Mutating a minibinder against a YHS domain protein

The target was the YHS domain-containing (seleno)protein from an uncultured Aquimarina species.

Target sequence: MKTSFLIILLVAISNVNAQTGQGLKLTKHYNLENNGKAINGYDLVSYSENSAPKKGSKRIQEKYKGATYYFSSEGNRTKFKSNPQKYLPAYGGWCAYAMADGKKVSVDPETFKIVDDTLYLFYNRFFNNTLNSWNENEKGYKTRADVQWSNILGR

Starting binder sequence: QKLTPPQQKEFFKKMQQIEARYKRKLAEIRASGLSGKAVKELEAKAEAEYVEDMTRLEKEFQEQAKKSQ

Predicted starting complex, target first:
């Protein structure tokens, strides 16, 4: 009985520590506001489940691995909480086009693309919409961005 | 009018140089030991310089995109 308690406690502590430590390391590179809010408060679940970017409410939020996520509905918050990795954007929420050159560039939450069930976000200001540039060679840019993001995470 | 890939690369390089200067200036202001009022005034001035630099950069590259036509 005491041995079983110790094993269960160690597994629980190990899982929490590993997840917390890993989350802190990953969020060091993420596109977060100074207060830890992700993607200007846009609901990350809405892109796939509601087929549109929706601005979330600070009253409907979840913390995950050191970041704060807002949602437009309690239903979407529940979906995120049950499987956060399903809804997180590629490259920590940095511009996918710029990531092909290893650059962390902020995004327009309204400029997005879902590729293989993963959310990609893009810089789009004034006349410069990088989603258009991405679409001219998505496979090439994605291959480069994946390599660059892996290198960033290994620092 | 769309930037070419080399123009986009140069735009992001220059934009990030402007952002790095602004972040360094903010860090210096916050480490200065000055009063909260003085810090806020210097931060506002640094932000105004950042906005001006970014506006100038965007105009420069917008003109380049027009000429690339």

All structures and outcomes here were computed, with each mutation's effect inferred from a predicted complex rather than measured.

1. The first step was M15L, in the binder's first helix, where Met15 lay against target Val105. The variant was predicted to bind better and became the working design. Leu15 rested on target Tyr123 instead, and binder Lys9 reached target Asp101. Leucine is as hydrophobic as methionine but less flexible, which may have helped it settle here.

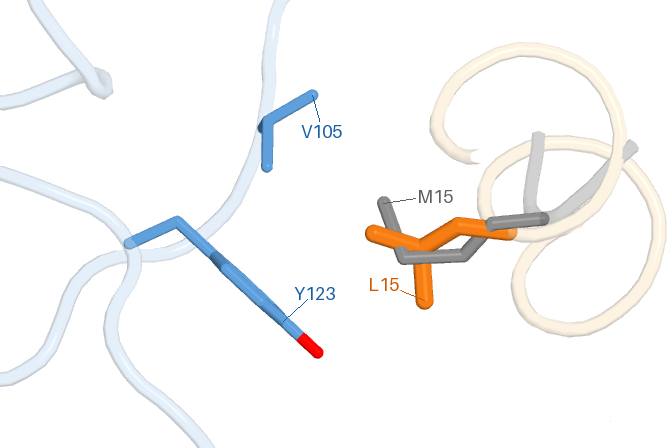
M15L beside target Val105 and Tyr123, with the old side chain gray, the new one orange and target residues blue. In every panel, a dashed line is a polar contact in that particular model; a bond that most other predictions lack is treated as absent in the text.

2. Next came K13S+Q16S+V51E+Q62M. Binder Lys13 and Val51 had no lasting partners, Gln16 touched target Lys103 and hydrogen-bonded to the Lys104 backbone, and Gln62 lay on target Phe127. Predicted binding improved, so all four were kept. The serines only grazed those lysines, but Glu51 formed a salt bridge with target Arg125 and Met62 gave Phe127 a greasier neighbor. Either could have helped, as could new contacts between binder Glu19 and target Ser106.

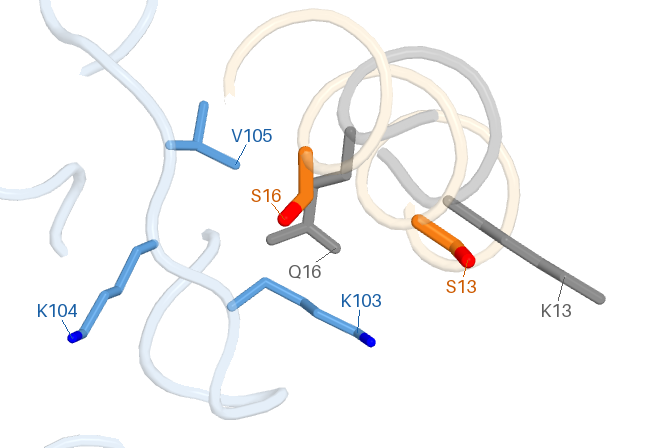
Q16S and K13S near target Lys103, Lys104 and Val105.

3. F12P+E19R+L26Y altered the first helix. Phe12 nestled among target Tyr97, Ala98, Lys103, Val105 and Thr130, Glu19 hydrogen-bonded to target Ser106, and Leu26 brushed target Asn34. The variant was predicted to bind far worse and was dropped. No reliable complex emerged, but proline is a natural suspect: it removes the large hydrophobic ring and disrupts helical hydrogen bonding.

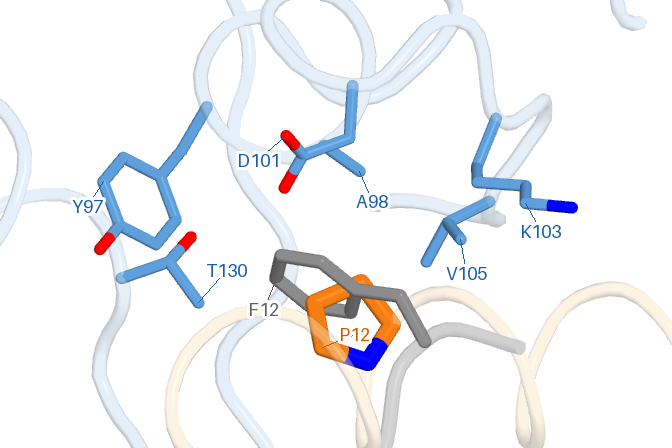
F12P, overlaid on the earlier design's pose, among target Tyr97, Ala98, Val105 and Thr130.

4. In Q8Y+F12K, the same phenylalanine changed along with binder Gln8, which lay against target Tyr97 and hydrogen-bonded to Asn128. Predicted binding was much worse, and the working design stayed. The model could not place this binder with confidence. Putting a charge into a largely nonpolar patch was probably costly, though the bulk of Tyr8 may also have mattered.

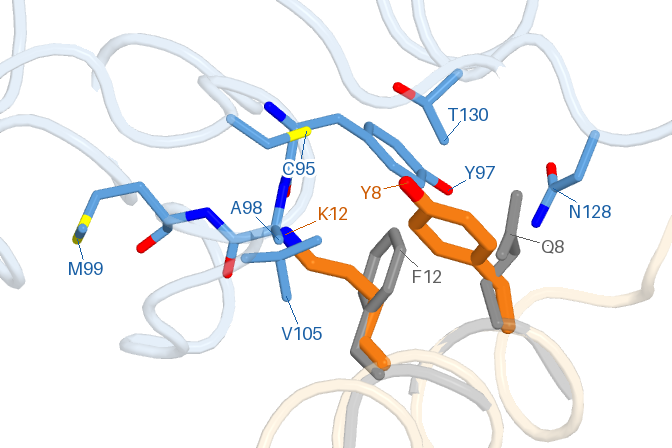
F12K and Q8Y, overlaid on the earlier design's pose, near target Tyr97, Ala98, Val105 and Asn128.

5. A20E replaced a first-helix alanine that made no regular contact with the target. The variant was predicted to bind about as well and was not kept. Glu20 found no partner either, presumably because it sat too far from the target.

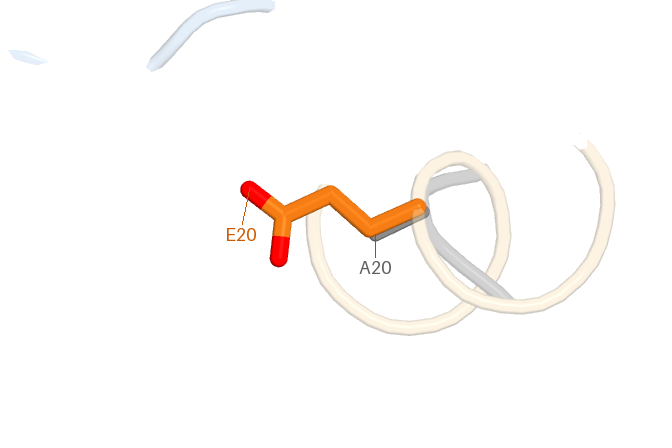
A20E, with no target residue near enough to be drawn.

6. This step tried F11S+L15W+L26K. Binder Phe11 leaned on target Tyr123, Leu15 now touched both Val105 and Tyr123, and Leu26 skimmed Asn34. The combination, predicted to bind far worse, was discarded. Its placement was uncertain, so any explanation is tentative: serine may have stripped cover from Tyr123, while tryptophan may have overfilled the space that leucine occupied.

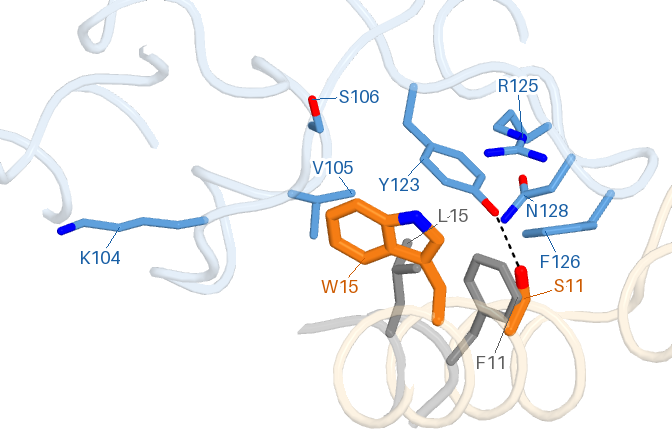
L15W and F11S near target Val105, Ser106 and Tyr123.

7. E51D+E58F+M62V moved to the binder's second helix. Glu51 paired with target Arg125, Glu58 hydrogen-bonded to target Tyr123 and lay against Phe126, and Met62 touched target Phe127. Binding was predicted to be much worse, and none was retained. There was no trustworthy complex to inspect. Phenylalanine cannot reproduce the glutamate's hydrogen bond, and the shorter aspartate and valine may have fallen short of their partners.

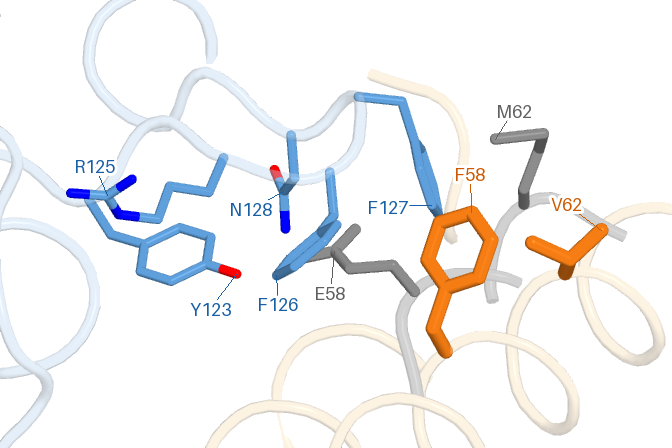
E58F and M62V beside target Tyr123, Arg125, Phe126 and Phe127.

8. With S16E+E19Q+V39K, the binder residues replaced were Ser16, which grazed target Lys104, Glu19, which hydrogen-bonded to target Ser106, and Val39, which had no stable contact. This variant was predicted to bind better and became the working design. Glu16 formed a salt bridge with target Lys103 and restored the bond to the Lys104 backbone. Since Gln19 preserved the Ser106 contacts and Lys39 made none, Glu16 was the likeliest contributor.

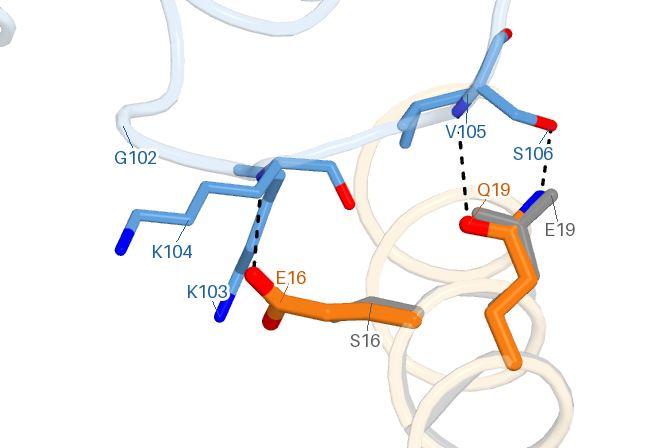
E19Q and S16E along target Lys103, Lys104, Val105 and Ser106.

9. Q8L+Y50D changed a residue in each helix. Gln8 still contacted target Tyr97 and Asn128, while Tyr50 lightly touched target Arg125. The pair was predicted to bind worse and was set aside. Leu8 stayed against Tyr97 but could not hydrogen-bond to Asn128, and Asp50 found no partner. Binder Gln19 also lost a bond to target Ser106. The loss of polar contacts may explain the decline.

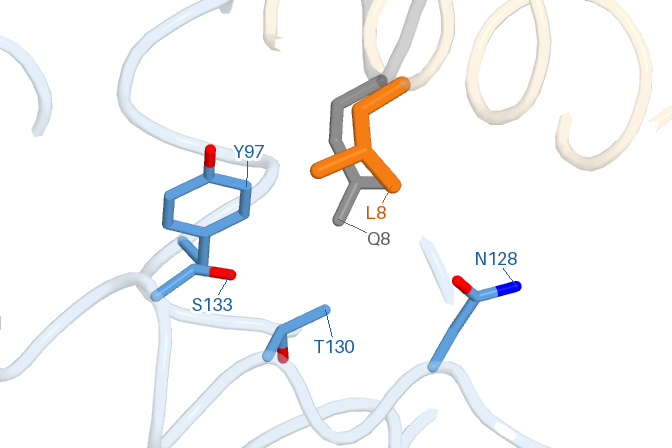
Q8L near target Tyr97, Asn128, Thr130 and Ser133.

10. E51D+E58Y replaced two glutamates that both now formed salt bridges with target Arg125; Glu58 also contacted target Tyr123 and Phe126. Predicted binding worsened, so the glutamates stayed. Asp51 no longer engaged the target, Tyr58 kept only Phe126, and binder Met62 lost target Phe127. Aspartate has glutamate's charge but is one carbon shorter, so reach as well as charge appeared to matter.

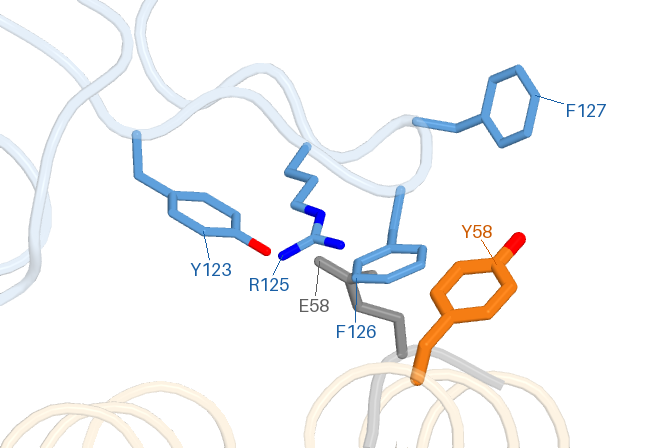
E58Y beside target Tyr123, Arg125, Phe126 and Phe127.

11. The next mutations were F12W+L15Y+R30S. Phe12 and Leu15 covered the target patch around Tyr97, Val105 and Tyr123, and Arg30 brushed target Asn34. The result was predicted to bind worse and was rejected. Trp12 touched more of the target, Tyr15 hydrogen-bonded to the target Ser106 backbone, and Ser30 made no contact. However, binder Gln8, Glu16 and Gln19 each lost a hydrogen bond, suggesting that the larger rings nudged the helix out of position.

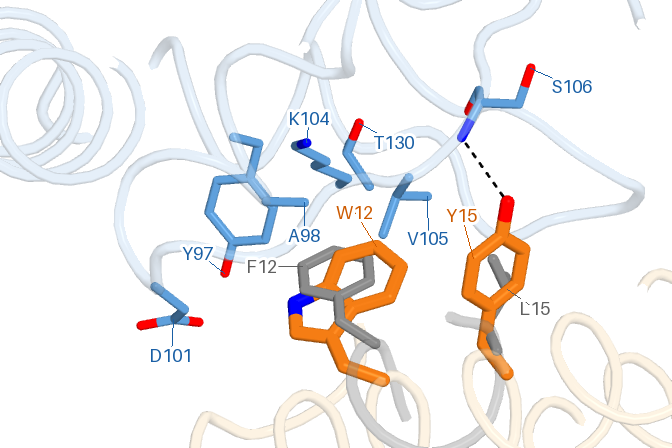
F12W and L15Y near target Tyr97, Ala98, Val105 and Ser106.

12. In R30Q+M54E, binder Arg30 had only its light contact with target Asn34, and Met54 lay along target Arg125. The variant was predicted to bind better, and both mutations were carried forward. Gln30 had no partner, but Glu54 kept the packing against Arg125 while adding a salt bridge to it and a hydrogen bond to target Tyr123. A side chain matching both the arginine's stalk and its charged tip probably helped.

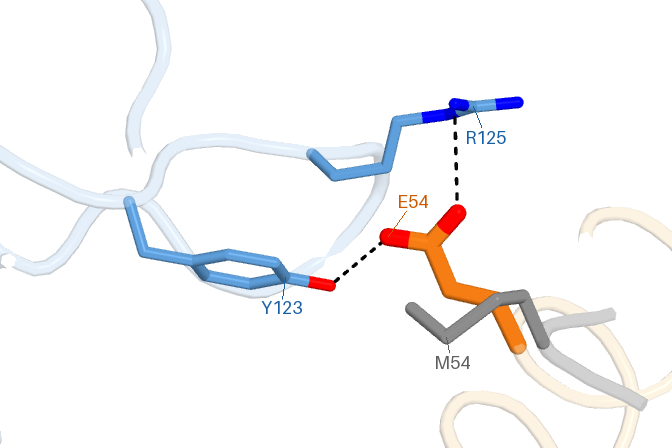
M54E next to target Tyr123 and Arg125.

13. K9Y+L26A changed Lys9, which rested on target Asp101, and Leu26, which skimmed target Asn34. Predicted binding was about the same, leaving the working design as it was. Ala26 still grazed Asn34. Tyr9 kept Asp101 and, like binder Ser13, hydrogen-bonded to target Lys103, but binder Glu16 lost its salt bridge there. Lys103 seemed simply to have traded partners.

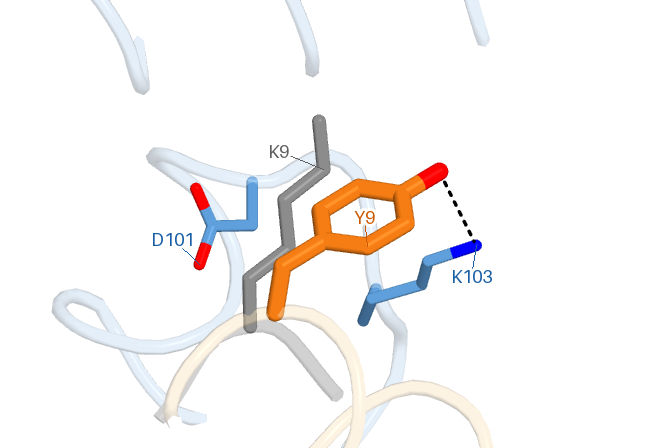
K9Y beside target Asp101 and Lys103.

14. F12D+S13V+L15Y+E58R involved both helices. Phe12 and Leu15 filled the patch around target Val105, Ser13 grazed target Lys103, and Glu58 contacted target Tyr123 and the loop from Arg125 to Phe127. The variant was predicted to bind far worse and was abandoned. It had no dependable binding mode. Asp12 would put a charge in the nonpolar patch and Arg58 would face the like-charged Arg125, and either might have been enough.

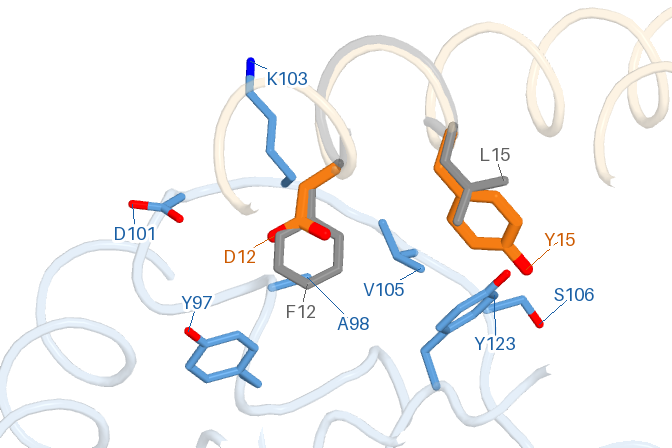
F12D and L15Y, overlaid on the earlier design's pose, near target Tyr97, Ala98, Val105 and Tyr123.

15. Then came F11Y+F12L+E16Y+E58D. Binder Phe11 touched target Tyr123, Phe12 sat in its usual patch, Glu16 engaged target Lys103 and Lys104, and Glu58 held Tyr123 and the neighboring loop. Binding was predicted to change little, and the set was not adopted. Leu12 kept target Tyr97, Ala98 and Thr130, while Tyr16 and Asp58 retained some packing but lost their polar bonds. Tyr11 gained a hydrogen bond to Tyr123 and contact with target Asn128, so gains may have offset losses.

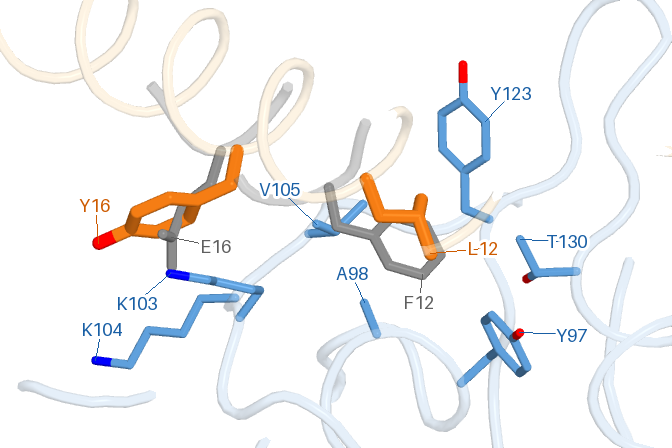
F12L and E16Y near target Tyr97, Ala98, Lys103 and Lys104.

16. In E10D+T55V+K59L, binder Glu10 had no regular partner, while Thr55 and Lys59 only brushed target Phe126 and Phe127, respectively. This variant was predicted to bind better and became the working design. Asp10 remained unengaged, but Val55 settled against Phe126 and Leu59 against Phe127. Nonpolar cover for these rings plausibly outweighed the loss of binder Gln8's bond to target Asn128 and Glu16's salt bridge to Lys103.

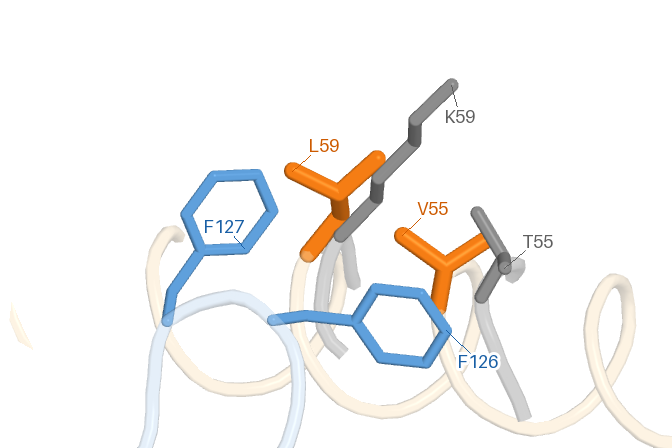
T55V and K59L against target Phe126 and Phe127.

The design from step 16 was the best overall. It had a confidently modelled interface and was predicted to bind far better than the starting design.

Final binder sequence: QKLTPPQQKDFFSKLEQIQARYKRKLAEIQASGLSGKAKKELEAKAEAEYEEDEVRLELEFMEQAKKSQ

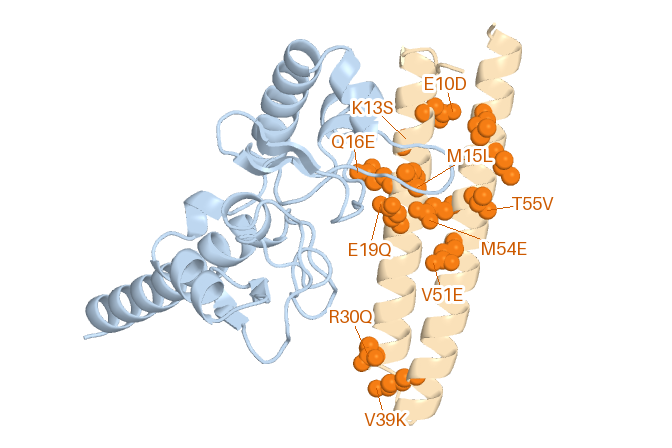
The whole final complex, with the target pale blue, the binder pale orange and side chains that differ from the start as orange spheres.

Most steps combined mutations, so the preferences at individual positions are inferences. On the first helix, the predictions favored hydrophobic side chains of moderate size: Phe12 against target Tyr97, Ala98 and Val105, and Leu15 against Val105 and Tyr123. Leucine at position 12 was tolerated in one combination. Polar residues flanked this core, with binder Gln8 beside target Tyr97 and Asp101, and Glu16 and Gln19 hydrogen-bonding to the target backbone at Lys104 and Ser106.

On the second helix, the predictions favored glutamates at positions 51 and 54 to pair with target Arg125, and at 58 to hydrogen-bond to Tyr123 and the loop backbone. Next to these, they favored nonpolar Val55, Leu59 and Met62 to cover target Phe126 and Phe127.

The changes to avoid, judging from variants predicted to bind worse, were proline or a charge at binder position 12, larger rings at 12 or 15, a shorter acid at 51, and an aromatic or positive residue at 58.